# Reviewing an antibody Fv against a bacterial acyl carrier protein

The starting design is an antibody Fv, with heavy (HC) and light (LC) variable domains, set against a partly hydrophobic, partly acidic face of a bacterial acyl carrier protein. All structures, gains, losses and ties here are computational estimates, not measurements.

Target sequence: MTLQDVLKEAFNMKDSEYTDAQSLMQLEDWDSMNHMVFITQLEEVFGVELSGDEIISLETIGDVKKLLDRKGKTEKI

Starting design: VH: EVQLVESGGSVVQPGRALRLSCAASGINFPRSAMYWVRQAPGKGLEWLGVIILIIDRTYYADSVKGRFTISRDNSKNTLYLQMNSLRIEDTAVYYCAKKWITPSGDRELKEVWGQGTTVTVSS VL: QSVLTQPRSVSGSPGQSVTISCTGTSSDVGVFDYVSWYQQHPGKAPKFMIYDFSKRASGVPDRFSGSKSGNTASLIISGLQAEDEADYYCSSEGSDLVTVFGGGTQLTVL

Here is the predicted structure of the unmutated complex.
């Protein structure tokens, strides 16, 4: 699964919304439950564990890409 | 603007339980975390655990895992630390702290601490 | 188990610079992440100073700076003032993503 796939599954995200500037919380279907699903799936798919500081830092899709890059997980982005 | 006040610290006997509270005031940010830190007399800081508010996820230090539980009441804007099976070495000042990212533009990490509440475990 | 090692004490004269180190002991370079620095005066709560190795918290004077080299983070205090006399703690994520504090460094301004 790619990052785009994870976002589509968790948030019902449209292809046109897959941009670095897109706010996760501004996705139309966003709620706290699908945010939790997103974080859990992100950890599973990319083989990472996220701290509190990392989770609160994720405002946009671009932020998620930067975090994964920092953790050396760029192949599935 | 964000302020934290801890309460519930007291003198208790070993083996007892105690619940600490951390009342938060000011603006709530959805992407925030709250955590507990203690400091034994004359000692350094010891991180105890965190709750990530947006997803209600907790992490604990190994030293307290299984004995301490972090929870919250959103309607009261209050964080709790439930401490069970207290030991003499749990004697400390207990602080709560809150981290958050300012929305858009600036994207600063902010962090504030309460002034602490004292727990003394003695027979 | 993650451990952050700090010198027990450092000293400097007013106007000089000091460096306080924070070294990760259980991880390779790149696992030692998200270092923050805190200042604590006696009887007070810790004050948030530096995060993500080198970013100053709001309201922290420019004479406080942070850096990273390998598995060591540094807090640099230039232009020492008497009020800088305090305990300083680093914090970082361990390998299990649990936050740890260093043991603390007592700064004396002579």
């Amino acid at each position: 699964m790619t990052l785009q796939d994870v976002l589509k599954e968790a948030f019902n995200m449209k292809d046109s919304e897959y941009t670095d500037a897109q706010s996760l919380m501004q996705l139309e279907d966003w709620d706290s439950m699908n945010h939790m699903v997103f974080i859990t799936q992100l950890e599973e798919v990319f083989g990472v564990e996220l701290s509190g500081d990392e989770i609160i830092s994720l405002e946009t899709i671009g932020d998620v890409k930067k975090l994964l890059d920092r953790k050396g997980k760029t192949e599935k982005i | 603007e964000v302020q934290l006040v801890e309460s519930g610290g007291s003198v208790v006997q070993p083996g007892r339980a105690l619940r600490l509270s951390c009342a938060a005031s000011g603006i709530n940010f959805p992407r925030s975390a709250m955590y507990w830190v203690r400091q034994a007399p004359g000692k350094g800081l010891e991180w105890l655990g965190v709750i990530i508010l947006i997803i209600d996820r907790t992490y604990y230090a190994d030293s307290v895992k299984g004995r301490f539980t972090i929870s919250r009441d959103n309607s009261k804007n209050t964080l709790y630390l439930q401490m069970n099976s207290l030991r003499i070495e749990d004697t400390a000042v207990y602080y709560c702290a809150k981290k958050w990212i300012t929305p858009s533009g600036d994207r600063e990490l902010k962090e504030v601490w309460g002034q602490g509440t004292t727990v003394t475990v003695s027979s | 188990q993650s451990v952050l090692t700090q010198p027990r004490s450092v000293s400097g004269s007013p106007g000089q610079s000091v460096t306080i180190s924070c070294t990760g002991t259980s991880s390779d370079v790149g696992v030692f992440d998200y270092v923050s620095w805190y200042q604590q005066h006696p009887g007070k709560a810790p004050k948030f100073m530096i995060y993500d190795f080198s970013k100053r918290a709001s309201g922290v004077p420019d004479r406080f700076s942070g850096s990273k080299s390998g598995n060591t983070a540094s807090l640099i205090i230039s232009g020492l003032q008497a009020e800088d006399e305090a305990d300083y703690y680093c914090s970082s994520e361990g390998s299990d993503l649990v936050t740890v504090f260093g043991g603390g460094t007592q700064l004396t301004v002579l």

Numbering runs sequentially along each chain, without an antibody numbering scheme.

In CDR-H2, HC I52, I54 and I55 cover a largely hydrophobic patch that includes target W30, H35, M36, I39 and I55. HC R31, K99 and R107 supply positive charge, forming salt bridges with target E59, with D53, and with E59 and D63, respectively. HC R31 and I101 also rest against target I56. The light chain lies along target E49, S51 and E54, while LC D33 and D52 pair with target R70.

Each step is compared with the parent sequence, the best design up to that point. Substitutions arrive in threes, so their individual effects can only be inferred.

## Step 1: HC R31N, HC I55V, LC Y34F

If you make HC R31N, HC I55V and LC Y34F, predicted binding stays about the same, and the parent sequence is kept.

HC N31 still hydrogen-bonds to the backbone of target I56 but gives up the E59 salt bridge and M25 contact. The shorter HC V55 stays on target M36, I39 and I55 while losing H35. LC F34 has no hydroxyl to bond with target E54, though its ring still lies against that residue. These conservative changes apparently preserve enough of the fit.

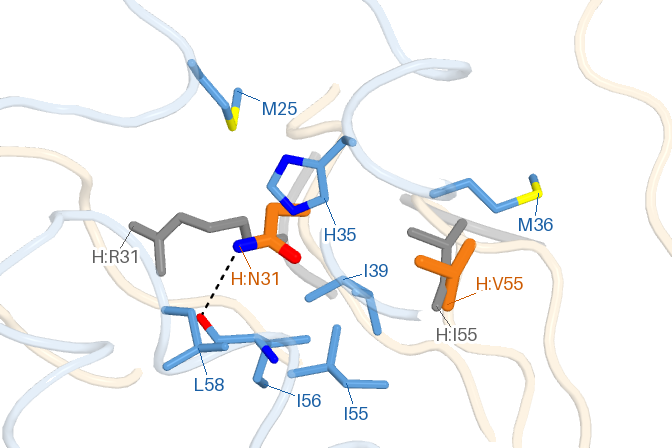
HC R31N and I55V near target M25, H35, M36 and I56, with old side chains in gray, new ones in orange and target residues in blue. In every panel, a dashed line is a polar contact in that particular model; the text goes by what most predictions agree on, which may be fewer bonds.

## Step 2: HC I55V, HC R107L, LC E93D

For HC I55V, HC R107L and LC E93D, the model expects binding to fall sharply. The parent sequence stays.

The variant cannot be placed reliably, so its contacts are unknown. HC I55V was tolerated in step 1, which directs suspicion elsewhere. Leucine cannot replace the salt bridges from HC R107 to target E59 and D63, and LC D93 shortens a hydrogen-bond partner of target S51 while remaining acidic.

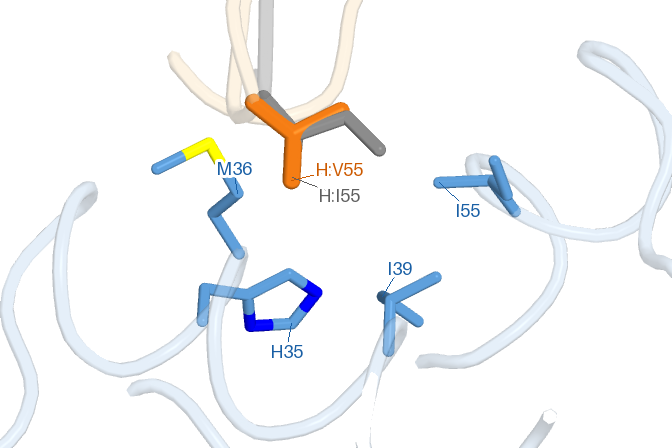
HC I55V beside target H35, M36, I39 and I55.

## Step 3: HC I55R, HC R107K, LC Y34F

The combination of HC I55R, HC R107K and LC Y34F is worth a look, because it is predicted to impair binding severely. It is not carried forward.

Again the pose is uncertain. Arginine at HC 55 would bring charge into the hydrophobic patch around target M36 and I39. Lysine at HC 107 keeps the charge but lacks arginine's broad hydrogen-bonding group. Both are likelier causes than LC Y34F, which was tolerated earlier.

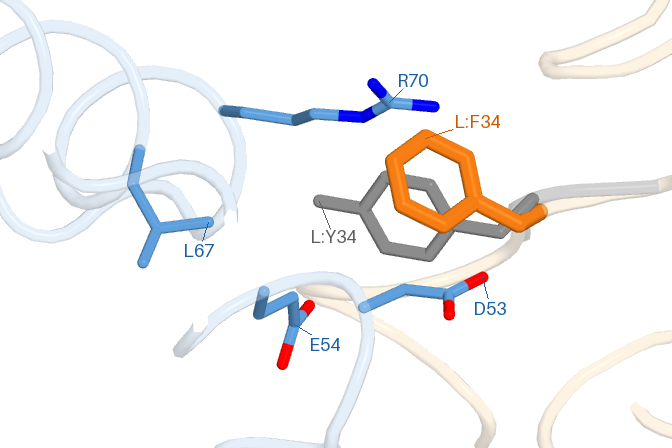
LC Y34F, with the variant overlaid on the earlier pose, near target D53, E54 and R70.

## Step 4: HC R107Q, LC Y34V, LC E93T

I'd call HC R107Q with LC Y34V and LC E93T a predicted loser for binding, so the parent sequence stands.

With no dependable pose, only the chemistry offers clues. Glutamine removes the charge facing target E59 and D63, and valine removes the ring and hydroxyl that met target E54. Any benefit from neutralizing LC 93 could be hidden by those losses.

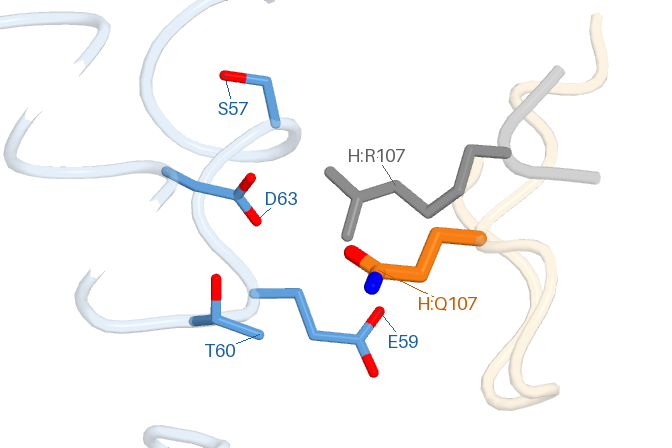
HC R107Q near target S57, E59, T60 and D63.

## Step 5: HC A33L, HC P103S, LC V31G

Of the parent sequence and the variant with HC A33L, HC P103S and LC V31G, the better predicted binder is the variant, by a wide margin. It becomes the parent sequence.

HC A33 only grazed target I56, whereas leucine reaches both G52 and I56. Glycine leaves an opening on a helix surface, and filling it beside an isoleucine is a plausible source of the gain. HC S103 just brushes target E59, and LC 31 stays off the interface, though either could alter its loop. The backbone hydrogen bond from HC I54 to target S32 is lost.

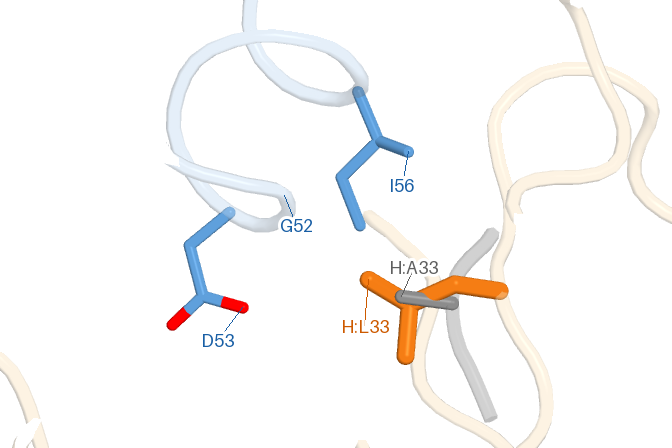
HC A33L against target G52, D53 and I56.

## Step 6: HC I101A, LC G30E, LC E93S

If you make HC I101A, LC G30E and LC E93S, predicted binding goes up, and all three are carried forward.

HC A101 keeps target I56 but releases S57. Nearby, HC K99 gains contact with target I56, HC R107 with D63 and HC L109 with D53, suggesting that the smaller residue lets CDR-H3 settle closer. LC S93 gives up a hydrogen bond to the target G52 backbone and most of its hold on S51, but removes a negative charge next to D53, which may ease repulsion. LC 30 has no lasting contact either way.

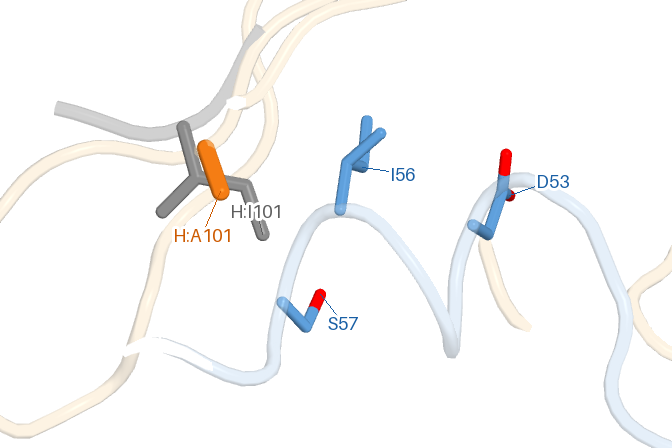
HC I101A beside target D53, I56 and S57.

## Step 7: HC S32T, HC I52L, HC I55V

For HC S32T, HC I52L and HC I55V, the model expects a steep fall in binding. The parent sequence is retained.

The substituted residues keep their partners: HC 32 grazes target I56, HC 52 meets I55, and HC 55 covers H35 and M36. Yet the pose moves, separating HC L109 from target I56 and LC L97 from S51. Small changes in branching may be enough to reseat the Fv.

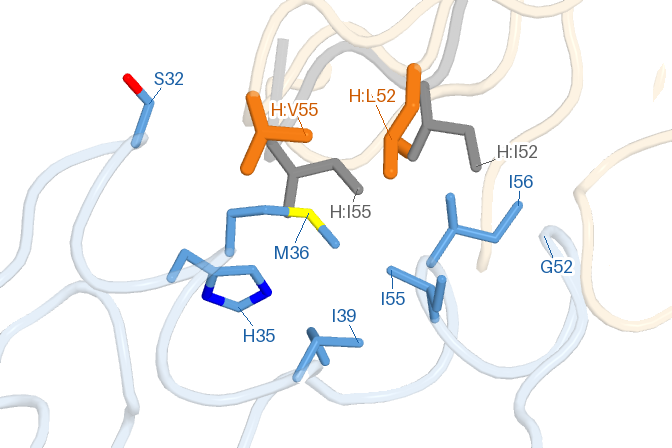
HC I55V and I52L near target H35, M36, G52 and I55.

## Step 8: HC S32R, HC I52Q, HC I55Q

The set HC S32R, HC I52Q and HC I55Q is worth a look, because it greatly weakens predicted binding. It is dropped.

HC Q52 still meets target I55, and HC Q55 keeps M36 but loses H35. Polar amides probably pay a price for shedding water against these hydrophobic partners. HC R32 adds no new contact. HC I54 trades target M25 for S32, and LC L97 leaves S51.

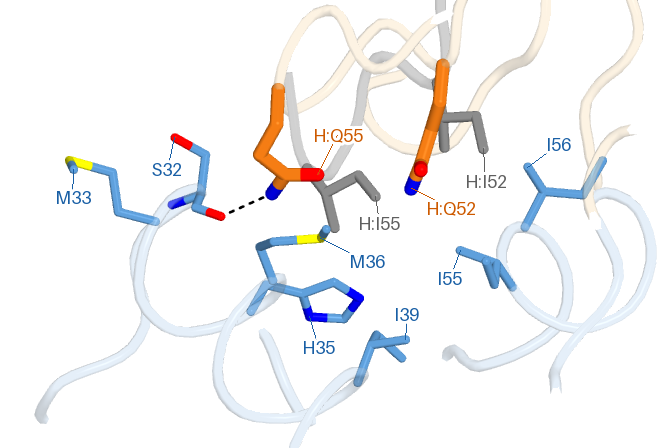
HC I55Q and I52Q near target H35, M36, I39 and I55.

## Step 9: HC M34E, LC V29G, LC D52N

I'd call HC M34E with LC V29G and LC D52N a predicted winner for binding, and this variant becomes the parent sequence.

The contacts do not explain it. HC 34 and LC 29 make no steady contact before or after, LC N52 loses the salt bridge to target R70, and LC Y34 leaves R70 too. That salt bridge appears dispensable, and the gain may come indirectly through loop shape.

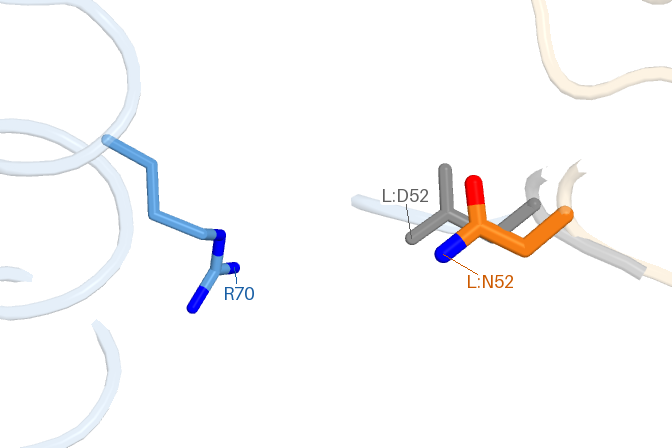
LC D52N and target R70.

## Step 10: HC R31K, HC L33R, HC R107H

Between the parent sequence and the variant with HC R31K, L33R and R107H, the far better predicted binder is the parent sequence, which stays.

HC K31 keeps the salt bridge to target E59 and reaches M25, but loses both packing and backbone bonding at I56. HC R33 adds a salt bridge to target D53, at the likely cost of burying charge beside G52 and I56. The shorter, mostly neutral HC H107 touches target S57 and D63 but forms no salt bridges.

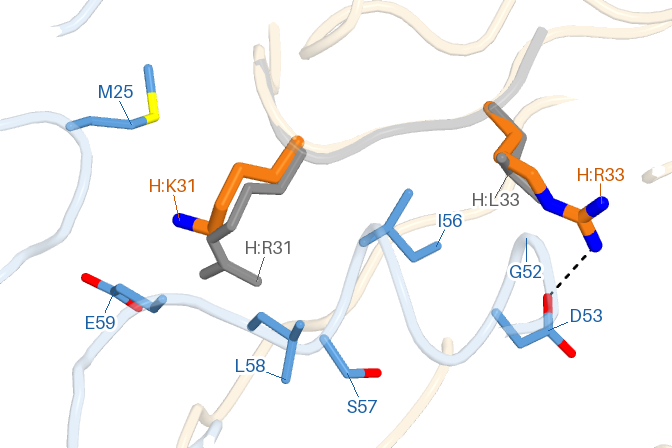
HC R31K and L33R near target G52, D53, I56 and E59.

## Step 11: HC L33I, HC A101T, LC S93K

If you make HC L33I, HC A101T and LC S93K, predicted binding goes down, and the parent sequence holds.

HC I33 keeps target G52 and I56, but HC T101 barely reaches I56. LC K93 lies against target S51 and E54, bringing its charge close to K71. HC K99 and L109 stop packing on target D53, and LC Y34 loses its E54 hydrogen bond. Those losses seem to outweigh new heavy-chain contacts with target M25, I39 and G52.

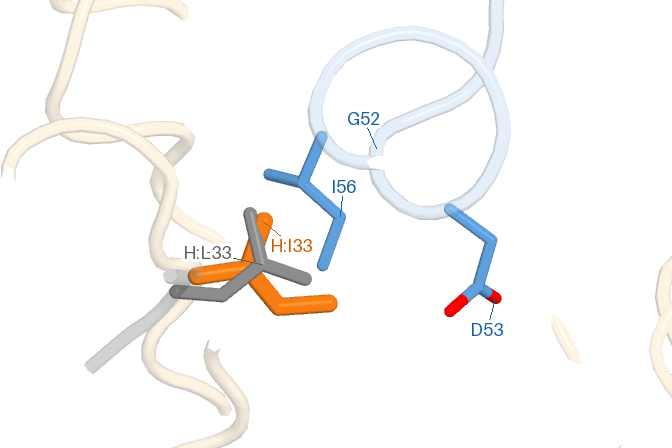
HC L33I beside target G52, D53 and I56.

## Step 12: HC L33F, HC R107K, HC L109V

For HC L33F, R107K and L109V, the model expects binding to fall a long way. None is kept.

HC F33 spreads onto target D53, while HC V109 loses that residue and HC K99 no longer packs against it. The ring may crowd them out. HC K107 keeps its salt bridges to target E59 and D63 without arginine's packing, which hints, as step 3 does, that charge alone is insufficient.

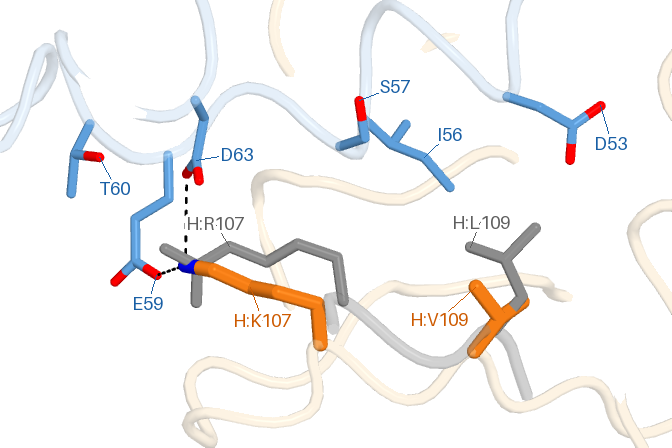
HC R107K and L109V near target D53, I56, E59 and D63.

## Step 13: HC S32L, LC F32D, LC L97D

The trio HC S32L, LC F32D and LC L97D is worth a look, because it lowers predicted binding. The parent sequence remains.

LC D97 exchanges leucine's packing on target S51 and I55 for a hydrogen bond to the G52 backbone, probably a poor trade on an already acidic face. LC D32 gains a salt bridge to target K71, apparently without making up the difference. HC L32, like serine, only skims target I56.

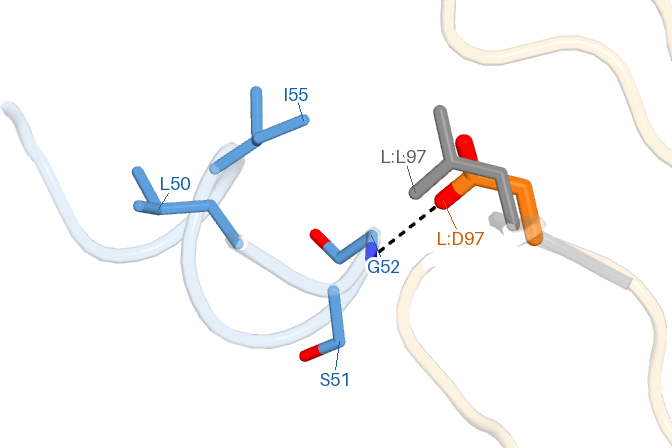
LC L97D near target L50, S51, G52 and I55.

## Step 14: HC I55V, HC Y59K, LC L97H

I'd call HC I55V with HC Y59K and LC L97H a predicted loser for binding, and it is set aside.

HC K59 swaps a glancing contact with target M36 for a salt bridge to E49. LC H97 leaves target I55 for the E49–S51 loop, bonding to the E49 backbone, and HC V55 trades H35 for I39. The pose shifts, bringing some new heavy-chain contacts but costing HC I54 its packing on target M25, HC K99 on D53 and HC R107 on E59. Engaging the loop may pull the Fv off better anchors.

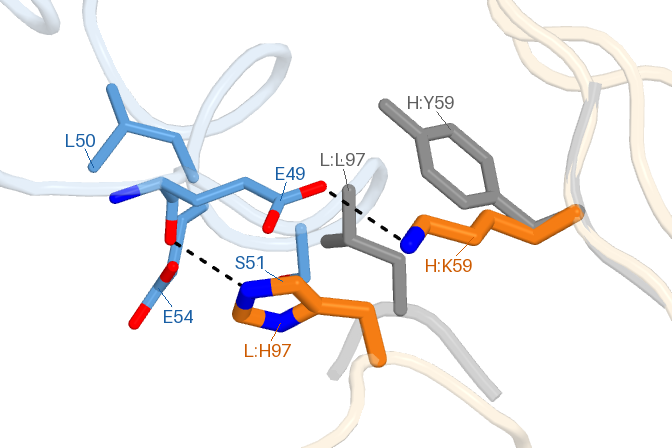
LC L97H and HC Y59K, with the old binder overlaid on the new pose, near target E49, L50, S51 and E54.

## Step 15: HC S32M, HC L33H, LC L97F

Of the parent sequence and the variant with HC S32M, HC L33H and LC L97F, the parent sequence is predicted to bind much better and is kept.

The contacts explain little of so large a drop. HC M32 still skims target I56, HC H33 retains G52 and I56, and LC F97 adds G52 to S51 and I55. HC R31 does lose its packing on target I56. A polar ring may simply fit the leucine's site poorly.

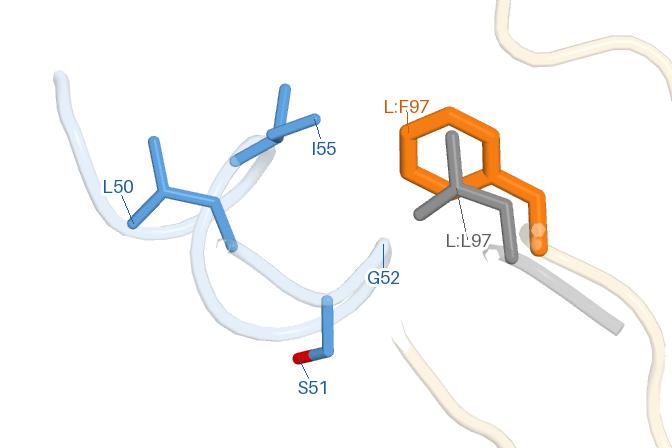
LC L97F near target L50, S51, G52 and I55.

## Step 16: HC S32D, HC R57Y, HC L109F

If you make HC S32D, R57Y and L109F, predicted binding goes down, leaving the parent sequence in place.

HC D32 stays marginal at target I56, and HC Y57 keeps M36. HC F109 extends from target D53 onto I56, which HC K99 now loses. HC R107 parts from target E59 and comes close to the like-charged R70, while LC D33 approaches E54. The larger ring may disturb the arrangement of CDR-H3.

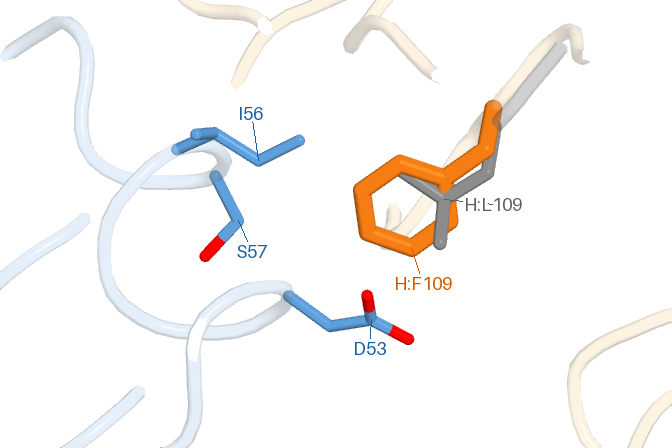
HC L109F beside target D53, I56 and S57.

## The resulting design

The best design comes from step 9. It carries HC A33L, M34E, I101A and P103S with LC V29G, G30E, V31G, D52N and E93S. Its modelled interface is confident, and it is predicted to bind far better than the start.

Final design: VH: EVQLVESGGSVVQPGRALRLSCAASGINFPRSLEYWVRQAPGKGLEWLGVIILIIDRTYYADSVKGRFTISRDNSKNTLYLQMNSLRIEDTAVYYCAKKWATSSGDRELKEVWGQGTTVTVSS VL: QSVLTQPRSVSGSPGQSVTISCTGTSSDGEGFDYVSWYQQHPGKAPKFMIYNFSKRASGVPDRFSGSKSGNTASLIISGLQAEDEADYYCSSSGSDLVTVFGGGTQLTVL

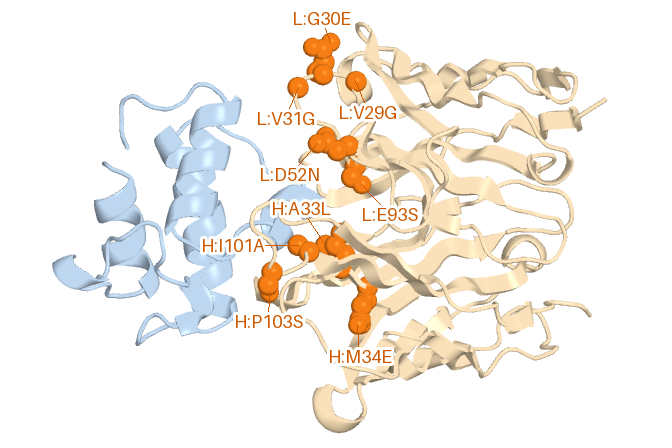
The whole final complex, with the target in pale blue, the binder in pale orange and side chains that differ from the start as orange spheres.

## What this target wants

The predictions favor aliphatic side chains against the target's G52–I56 helix: leucine at HC 33, isoleucine at HC 52, leucine at LC 97 and a small alanine at HC 101. Isoleucines at HC 54 and 55 cover target M25, W30, H35 and M36.

Around that core, they favor positive charge facing the acids, with HC K99 on target D53, HC R31 on E59 and HC R107 on E59 and D63. Every variant replacing HC R107 fares worse, even with lysine. HC L109 and LC Y34 complete the packing at target D53 and E54, and a small neutral residue appears to suit LC 93.

The predictions argue against polar or charged residues on the hydrophobic patch, new rings at HC 33, HC 109 or LC 97, and replacing HC S32. Peripheral salt bridges to target E49, R70 or K71 show no clear benefit. Because no substitution is tested alone, these preferences remain inferences from combinations.